The starting design is a 117-residue nanobody that has no reliable predicted placement on its target, fumarase D from Enterobacteriaceae. Every structure and outcome here comes from computation, and nothing has been measured.

Target sequence: MTNKAKQDEELYQEMCRVVGKVVLEMRDLGQEPKHVVIAGLLRTSLANKNIKRSELTTQAMERVVKALAPTQ

Starting nanobody: QVQLQESGGGLVQPGGSLRLSCAASGSISGIYSMGWYRQAPGKQREPVAISLDDGIAFYAEPVKGRFTISRDNAQNKVYLQMNSLKPEDTAVYYCWLRDKPTGKQSWGQGTQVTVSS

Folding the sequences together gives this model.
Amino acid sequence: MTNKAKQDEELYQEMCRVVGKVVLEMRDLGQEPKHVVIAGLLRTSLANKNIKRSELTTQAMERVVKALAPTQ
Amino acid sequence: QVQLQESGGGLVQPGGSLRLSCAASGSISGIYSMGWYRQAPGKQREPVAISLDDGIAFYAEPVKGRFTISRDNAQNKVYLQMNSLKPEDTAVYYCWLRDKPTGKQSWGQGTQVTVSS
């Protein structure tokens, strides 16, 4: 398996982890996990420059936002 | 075992502000989420604000725009900045976390917040 294939797998796994965490916490809060709401939460988090996160997590969040918000 | 230590509660006038702090210590392999729940007399404990390890934040509807959660992952600390406080915010506020990898919950002992003239 190439280094690129391992990086792609890690990115996909991180995207799944991010979405899974959000959906499960939204459910615990009694909030419906609508895709536009998830995208909005991630977009707001990405805009906060005071939050330190790995490049992998940042890339995963950006990819999820793009996948879940087809027009905005 | 995980221990949660809260501080910053107290008595404040309506319209005032308080900042709650909580530190997690003990045997911690990781933390998925940290945040705050509250319980007013005669009511069920309810979530107030929860922060994921990547900075995603959730707020209960009554506190949106007034409360801000923030998190220091390096020190396993979480903060709740409470502005424009109202009498209905009076409650015991509990620090809470969900650990990695099991998702098991841990709770602090609670800190009293009282909003009254």
């Amino acid at each position: 398996m190439t280094n690129k294939a391992k990086q792609d797998e890690e990115l996909y796994q991180e995207m799944c982890r991010v979405v899974g965490k959000v959906v499960l916490e939204m459910r615990d809060l009694g909030q419906e996990p609508k895709h536009v709401v998830i995208a909005g939460l991630l977009r707001t988090s990405l805009a906060n420059k005071n939050i330190k996160r790995s490049e992998l997590t940042t890339q995963a969040m950006e990819r999820v936002v793009k996948a879940l918000a087809p027009t905005q | 075992q995980v221990q949660l230590q809260e501080s910053g509660g107290g008595l404040v006038q309506p319209g005032g502000s308080l900042r709650l702090s909580c530190a997690a210590s003990g045997s911690i392999s990781g933390i998925y989420s940290m945040g705050w729940y509250r319980q007013a007399p005669g009511k069920q404990r309810e979530p107030v604000a929860i922060s994921l390890d990547d900075g995603i934040a959730f707020y209960a509807e009554p506190v949106k725009g007034r409360f801000t959660i923030s998190r220091d992952n390096a020190q396993n600390k979480v903060y709740l900045q409470m502005n424009s406080l109202k009498p209905e915010d009076t409650a015991v506020y509990y620090c809470w976390l969900r650990d990695k990898p099991t998702g098991k919950q841990s709770w602090g002992q609670g800190t009293q917040v009282t909003v009254s003239s």

Residues are numbered sequentially along each chain, not by an antibody scheme. Each variant is made from the working design, the best so far, and compared with it.

## Variant 1: Gly55Tyr + Tyr59Asn

Gly55Tyr + Tyr59Asn scores below the starting design. The binder's CDR2 gains a ring in place of a flexible glycine and loses one at position 59. Neither design docks convincingly, so contacts cannot explain the result.

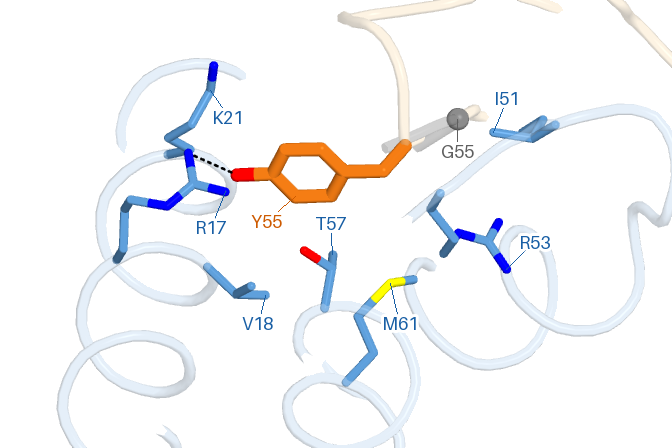
Gly55Tyr, with the old residue in gray, the new side chain in orange and target residues, including Arg17, Ile51 and Arg53, in blue. These views use one predicted model apiece and draw its polar contacts as dashes; the text follows the consensus of the predictions, so the two can differ.

## Variant 2: Tyr32Phe + Gly55Phe + Phe58Trp

Tyr32Phe + Gly55Phe + Phe58Trp ranks lower than the start. It removes a hydroxyl from CDR1 and adds aromatic bulk to CDR2. The placement remains uncertain, leaving no interface to interpret.

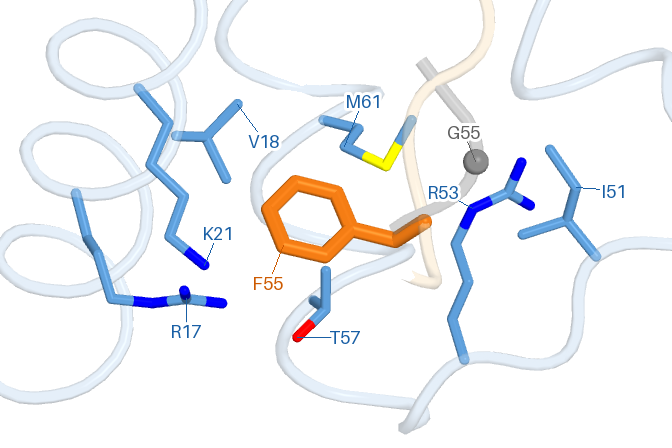
Gly55Phe, shown with target residues including Val18, Ile51 and Met61.

## Variant 3: Asp53Glu + Ile56Gln

With Asp53Glu + Ile56Gln, predicted affinity increases, and this becomes the working design. A defined pose now appears. In CDR2, Glu53 forms a salt bridge with target Lys21, although it also lies near the like charge of target Glu25. Binder Gln56 hydrogen-bonds to the backbone of target Leu41 and rests against target Thr44. The longer acid, the new amide or both may help locate the loop.

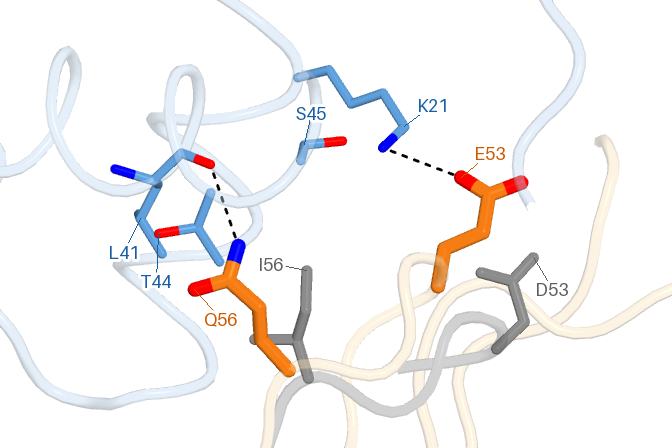
Ile56Gln and Asp53Glu with target Lys21, Leu41, Thr44 and Ser45, the old binder overlaid on the new pose.

## Variant 4: Gln56Val + Phe58Leu

Gln56Val + Phe58Leu scores above the working design and is carried forward. Binder Val56 gives up the glutamine's hydrogen bond and lies against target Val22. Where binder Phe58 touched target Leu29 and Leu41, Leu58 reaches Glu25 and Met26 as well. Smaller aliphatic side chains may fit this largely nonpolar helical surface better.

The pose also shifts. Binder Ser33 gains a hydrogen bond to target Glu25, and binder Glu53 is no longer close to that acid, so the benefit may be partly indirect.

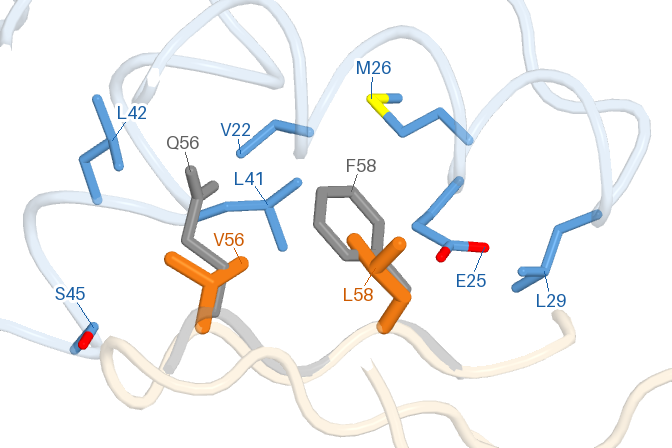
Phe58Leu and Gln56Val with target Val22, Glu25, Met26, Leu29 and Leu41, the old binder overlaid on the new pose.

## Variant 5: Ser33Tyr + Gly55Tyr

Predicted affinity decreases sharply with Ser33Tyr + Gly55Tyr. Binder Tyr33 replaces the serine's hydrogen bond to target Glu25 with one to Asp28. Binder Tyr55 keeps the glycine's backbone bond to target Ser45 and adds contact with Ile51. However, the nanobody moves: its Pro47 leaves target Leu29, and its Leu52 leaves target Lys21 and Val22. The rings appear to make their contacts at the expense of the existing fit.

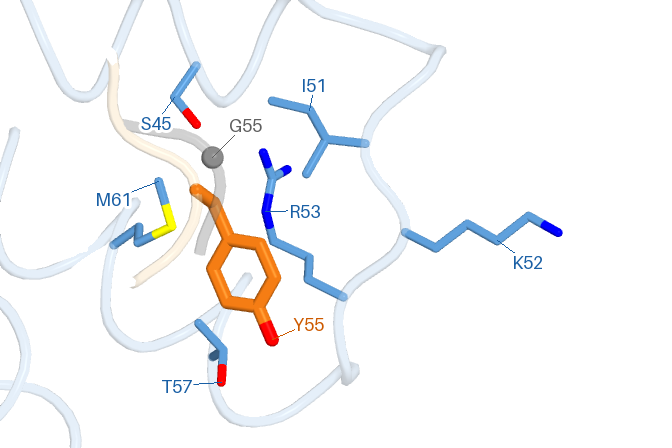
Gly55Tyr among target residues including Ser45, Ile51 and Arg53.

## Variant 6: Gly55Arg + Arg98Ser

Gly55Arg + Arg98Ser ranks far lower, and the model can no longer place the binder reliably. In the working design, CDR3 Arg98 forms salt bridges with target Glu25 and Asp28, which serine cannot do. Arginine at binder position 55 also brings bulk and positive charge to a spot that bonds to target Ser45 through its backbone. Either change could be responsible.

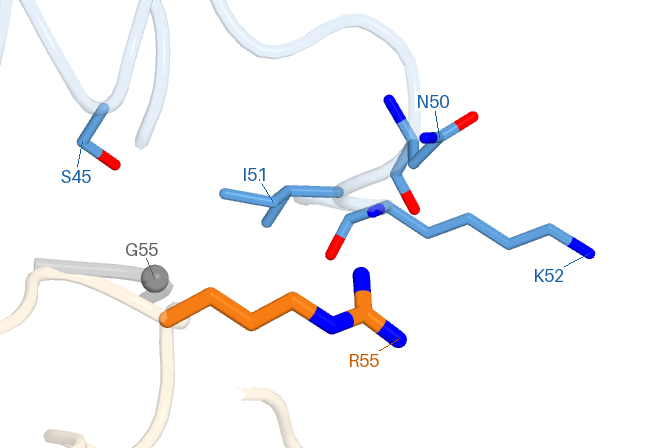
Gly55Arg with target Ser45, Asn50, Ile51 and Lys52, the variant overlaid on the earlier pose.

## Variant 7: Asp54Thr + Lys100Trp

The pair Asp54Thr + Lys100Trp is predicted to be helpful and joins the working design. Binder Thr54 retains the aspartate's backbone hydrogen bonds to target Ser45 and Arg53 and adds packing against Met61. In CDR3, Lys100 had no consistent partner, whereas Trp100 lies across target Lys21, Leu24 and Glu25. Charged residues have nonpolar stems, and together with a leucine these can offer a good surface for an indole ring.

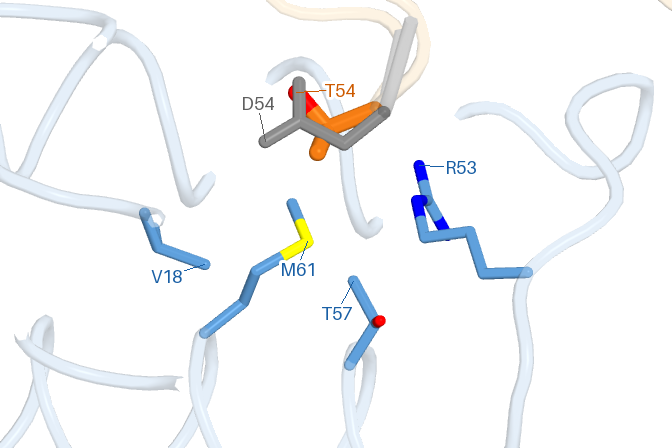
Asp54Thr beside target Val18, Arg53, Thr57 and Met61.

## Variant 8: Leu52Pro + Leu58Ile

Leu52Pro + Leu58Ile scores far below the working design and loses its defined pose. Binder Leu52 had covered target Lys21, Val22 and Glu25, while binder Leu58 met target Glu25, Met26, Leu29 and Leu41. Proline restricts the backbone and isoleucine branches close to it, so either could disturb CDR2. This variant cannot separate their effects.

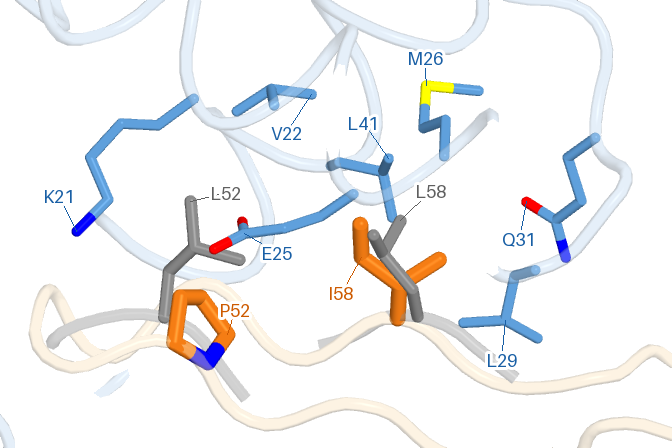
Leu58Ile and Leu52Pro with target residues including Lys21, Val22, Glu25 and Leu29.

## Variant 9: Gly55Trp + Ala57Gly

Gly55Trp + Ala57Gly is predicted to be very harmful, and no dependable pose remains. Binder Gly55 only grazed target Ser45 and Ile51, as binder Ala57 did target Leu41. Residues with little contact can still shape a loop: tryptophan may not fit here, and the new glycine may loosen the backbone.

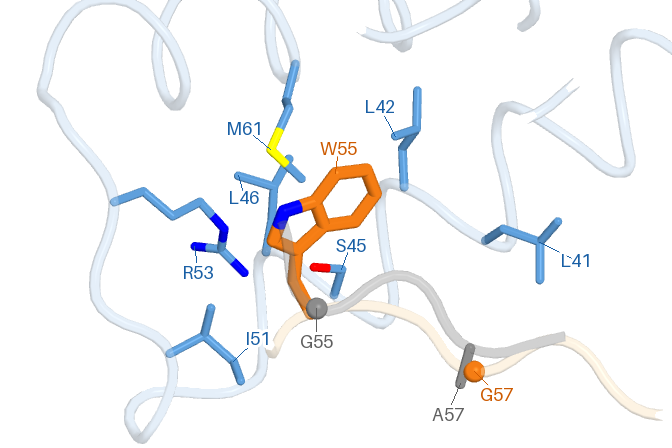
Gly55Trp and Ala57Gly with target Leu41, Ser45 and Ile51, the variant overlaid on the earlier pose.

## Variant 10: Ile31Leu + Leu58Phe

Ile31Leu + Leu58Phe brings a large decrease in predicted affinity. Binder position 31 only brushes target Lys21 with either side chain. Binder Phe58 keeps the leucine's partners and adds target Val22, but binder Val56 loses both its contact with Val22 and its backbone bond to target Ser45. The ring may be displacing its neighbor, a reminder to look beyond the substituted residue.

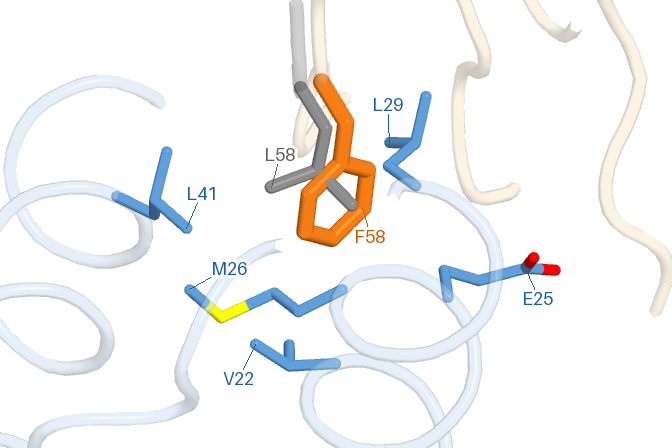
Leu58Phe with target Val22, Glu25, Met26, Leu29 and Leu41.

## Variant 11: Ile31Asp + Leu52Pro + Glu53Asp

Ile31Asp + Leu52Pro + Glu53Asp ranks higher and becomes the working design. Binder Asp31 turns a marginal contact into salt bridges with target Arg17 and Lys21. Binder Asp53 also pairs with both, where Glu53 reached only Lys21. Matching this basic patch with two acids plausibly drives the gain.

Binder Pro52 keeps only target Lys21 of the leucine's partners. Proline is evidently tolerated in this setting, unlike the combination in variant 8, though that does not show it helps.

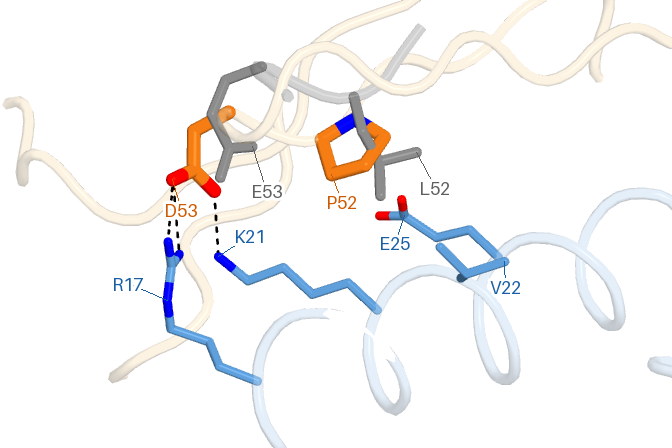
Leu52Pro and Glu53Asp with target Arg17, Lys21, Val22 and Glu25.

## Variant 12: Thr54Leu + Val56Ile

Predicted affinity decreases with Thr54Leu + Val56Ile. Binder Thr54 had a backbone bond to target Arg53 and touched Thr57, whereas Leu54 bonds to target Ser45 and meets Val18 and Met61. Binder position 56 moves from target Val22 to Leu41 and Leu42. Meanwhile, binder Asp53 loses its salt bridge to target Arg17, suggesting that the larger side chains pull CDR2 out of alignment.

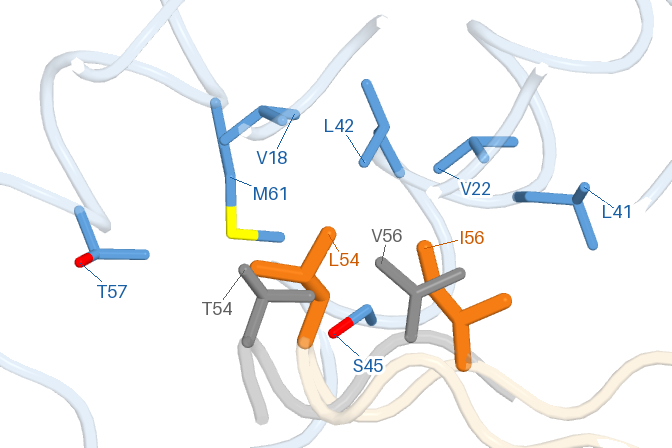
Thr54Leu and Val56Ile with target Val18, Val22, Leu41, Leu42 and Met61.

## Variant 13: Leu58Asp + Trp100Tyr

Leu58Asp + Trp100Tyr scores far below the working design. Binder Asp58 keeps contact with target Leu29 but loses Glu25 and Leu41. Binder Tyr100 retains the tryptophan's partners and adds a hydrogen bond to target Asp28, yet the pose shifts and binder Ser33 loses its bond to target Glu25. A likely cost is placing a carboxylate on a nonpolar patch beside a target acid.

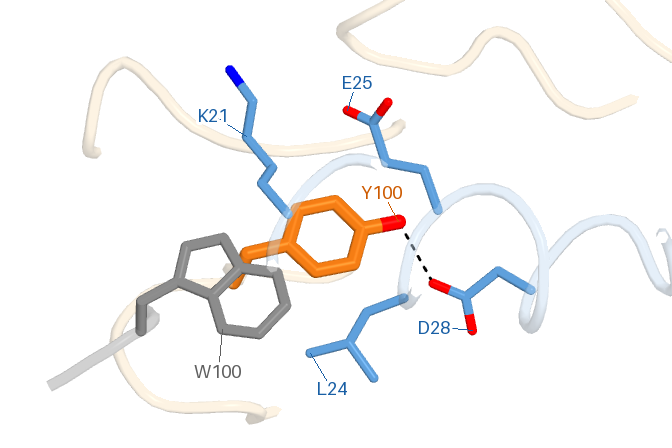
Trp100Tyr with target Lys21, Leu24, Glu25 and Asp28.

## Variant 14: Asp31Glu + Leu58Ile

Together, Asp31Glu + Leu58Ile are predicted to be harmful. Binder Glu31 preserves the salt bridges to target Arg17 and Lys21. Binder Ile58 gains target Val22 and Met26 but leaves Leu41, which binder Val56 now touches. These exchanges do not clearly explain the decline.

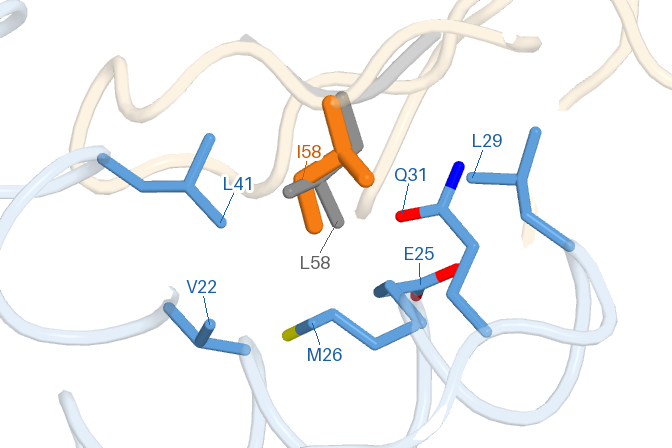
Leu58Ile with target residues including Val22, Met26, Leu29 and Leu41.

## Variant 15: Asp31Ile + Thr54Asp

Asp31Ile + Thr54Asp, which restores two starting residues, ranks far lower. Binder Ile31 cannot form the salt bridges to target Arg17 and Lys21 and finds no stable partner. Binder Asp54 makes only glancing contacts in place of the threonine's backbone bond and packing. CDR3 is affected too: its Arg98 loses the bridge to target Glu25, and its Trp100 leaves target Lys21. Net charge is unchanged, which suggests that where the acid sits matters.

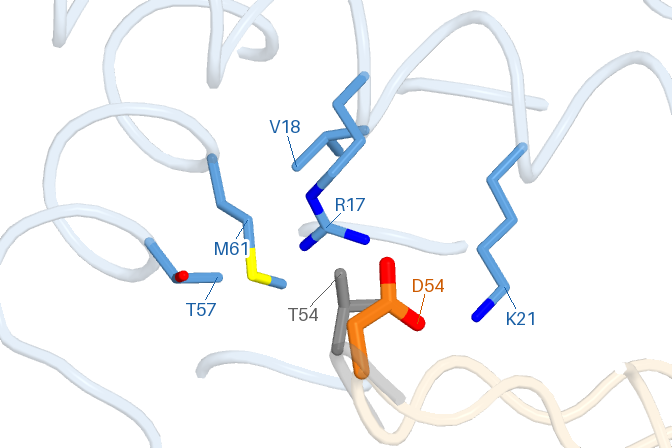
Thr54Asp with target Arg17, Val18, Lys21, Thr57 and Met61.

## Variant 16: Asp53Arg + Trp96Asp

With Asp53Arg + Trp96Asp, predicted affinity decreases greatly. Neither new residue holds a contact. Binder position 53 loses its salt bridges to target Arg17 and Lys21, as expected for a charge reversal, and binder Asp31 also parts from Arg17. Binder Trp96 only skimmed target Glu25, but it may have supported the nanobody's own structure.

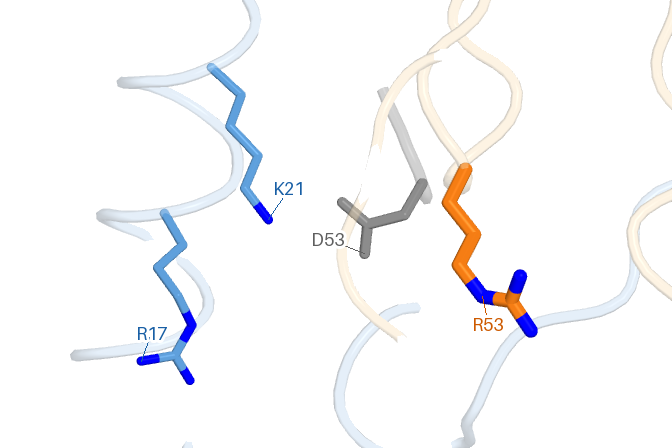
Asp53Arg with target Arg17 and Lys21.

## The final design and what the target favors

The best design is variant 11, which ranks far higher than the start and has a confidently predicted interface. It carries Ile31Asp + Leu52Pro + Asp54Thr + Ile56Val + Phe58Leu + Lys100Trp, with position 53 back at its original aspartate.

Final nanobody: QVQLQESGGGLVQPGGSLRLSCAASGSISGDYSMGWYRQAPGKQREPVAISPDTGVALYAEPVKGRFTISRDNAQNKVYLQMNSLKPEDTAVYYCWLRDWPTGKQSWGQGTQVTVSS

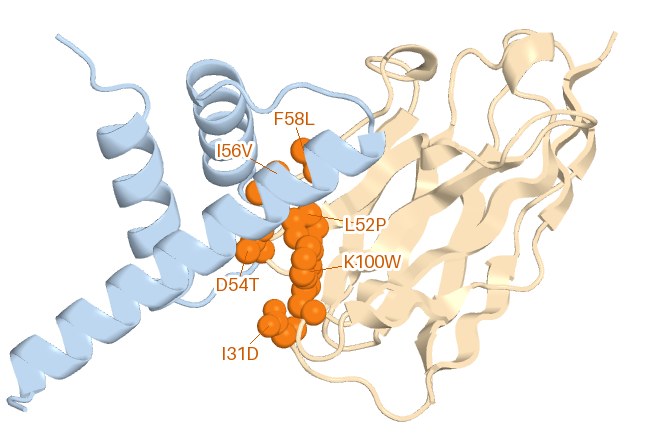
The whole final complex, with the target in pale blue, the binder in pale orange and side chains that differ from the start as orange spheres.

Because substitutions always came in groups, preferences at single positions are inferences. The predictions favor matching the charges along the target's helix: binder aspartates at 31 and 53 face target Arg17 and Lys21, while binder Arg98 pairs with target Glu25 and Asp28. The binder's small Ser33 adds a hydrogen bond to the same Glu25.

For packing, they favor binder Trp100 across target Lys21, Leu24 and Glu25, and compact side chains in CDR2. There, Val56 meets target Val22, Leu58 meets target Glu25, Leu29 and Leu41, and Thr54 and Gly55 make backbone hydrogen bonds to target Arg53 and Ser45, respectively.

The predictions disfavor removing or reversing the paired charges and crowding CDR2. Every variant with a large residue at binder position 55 ranks lower, as does every one that replaces Leu58. In these models, the target favors matched charges and a close fit over extra bulk that displaces existing contacts.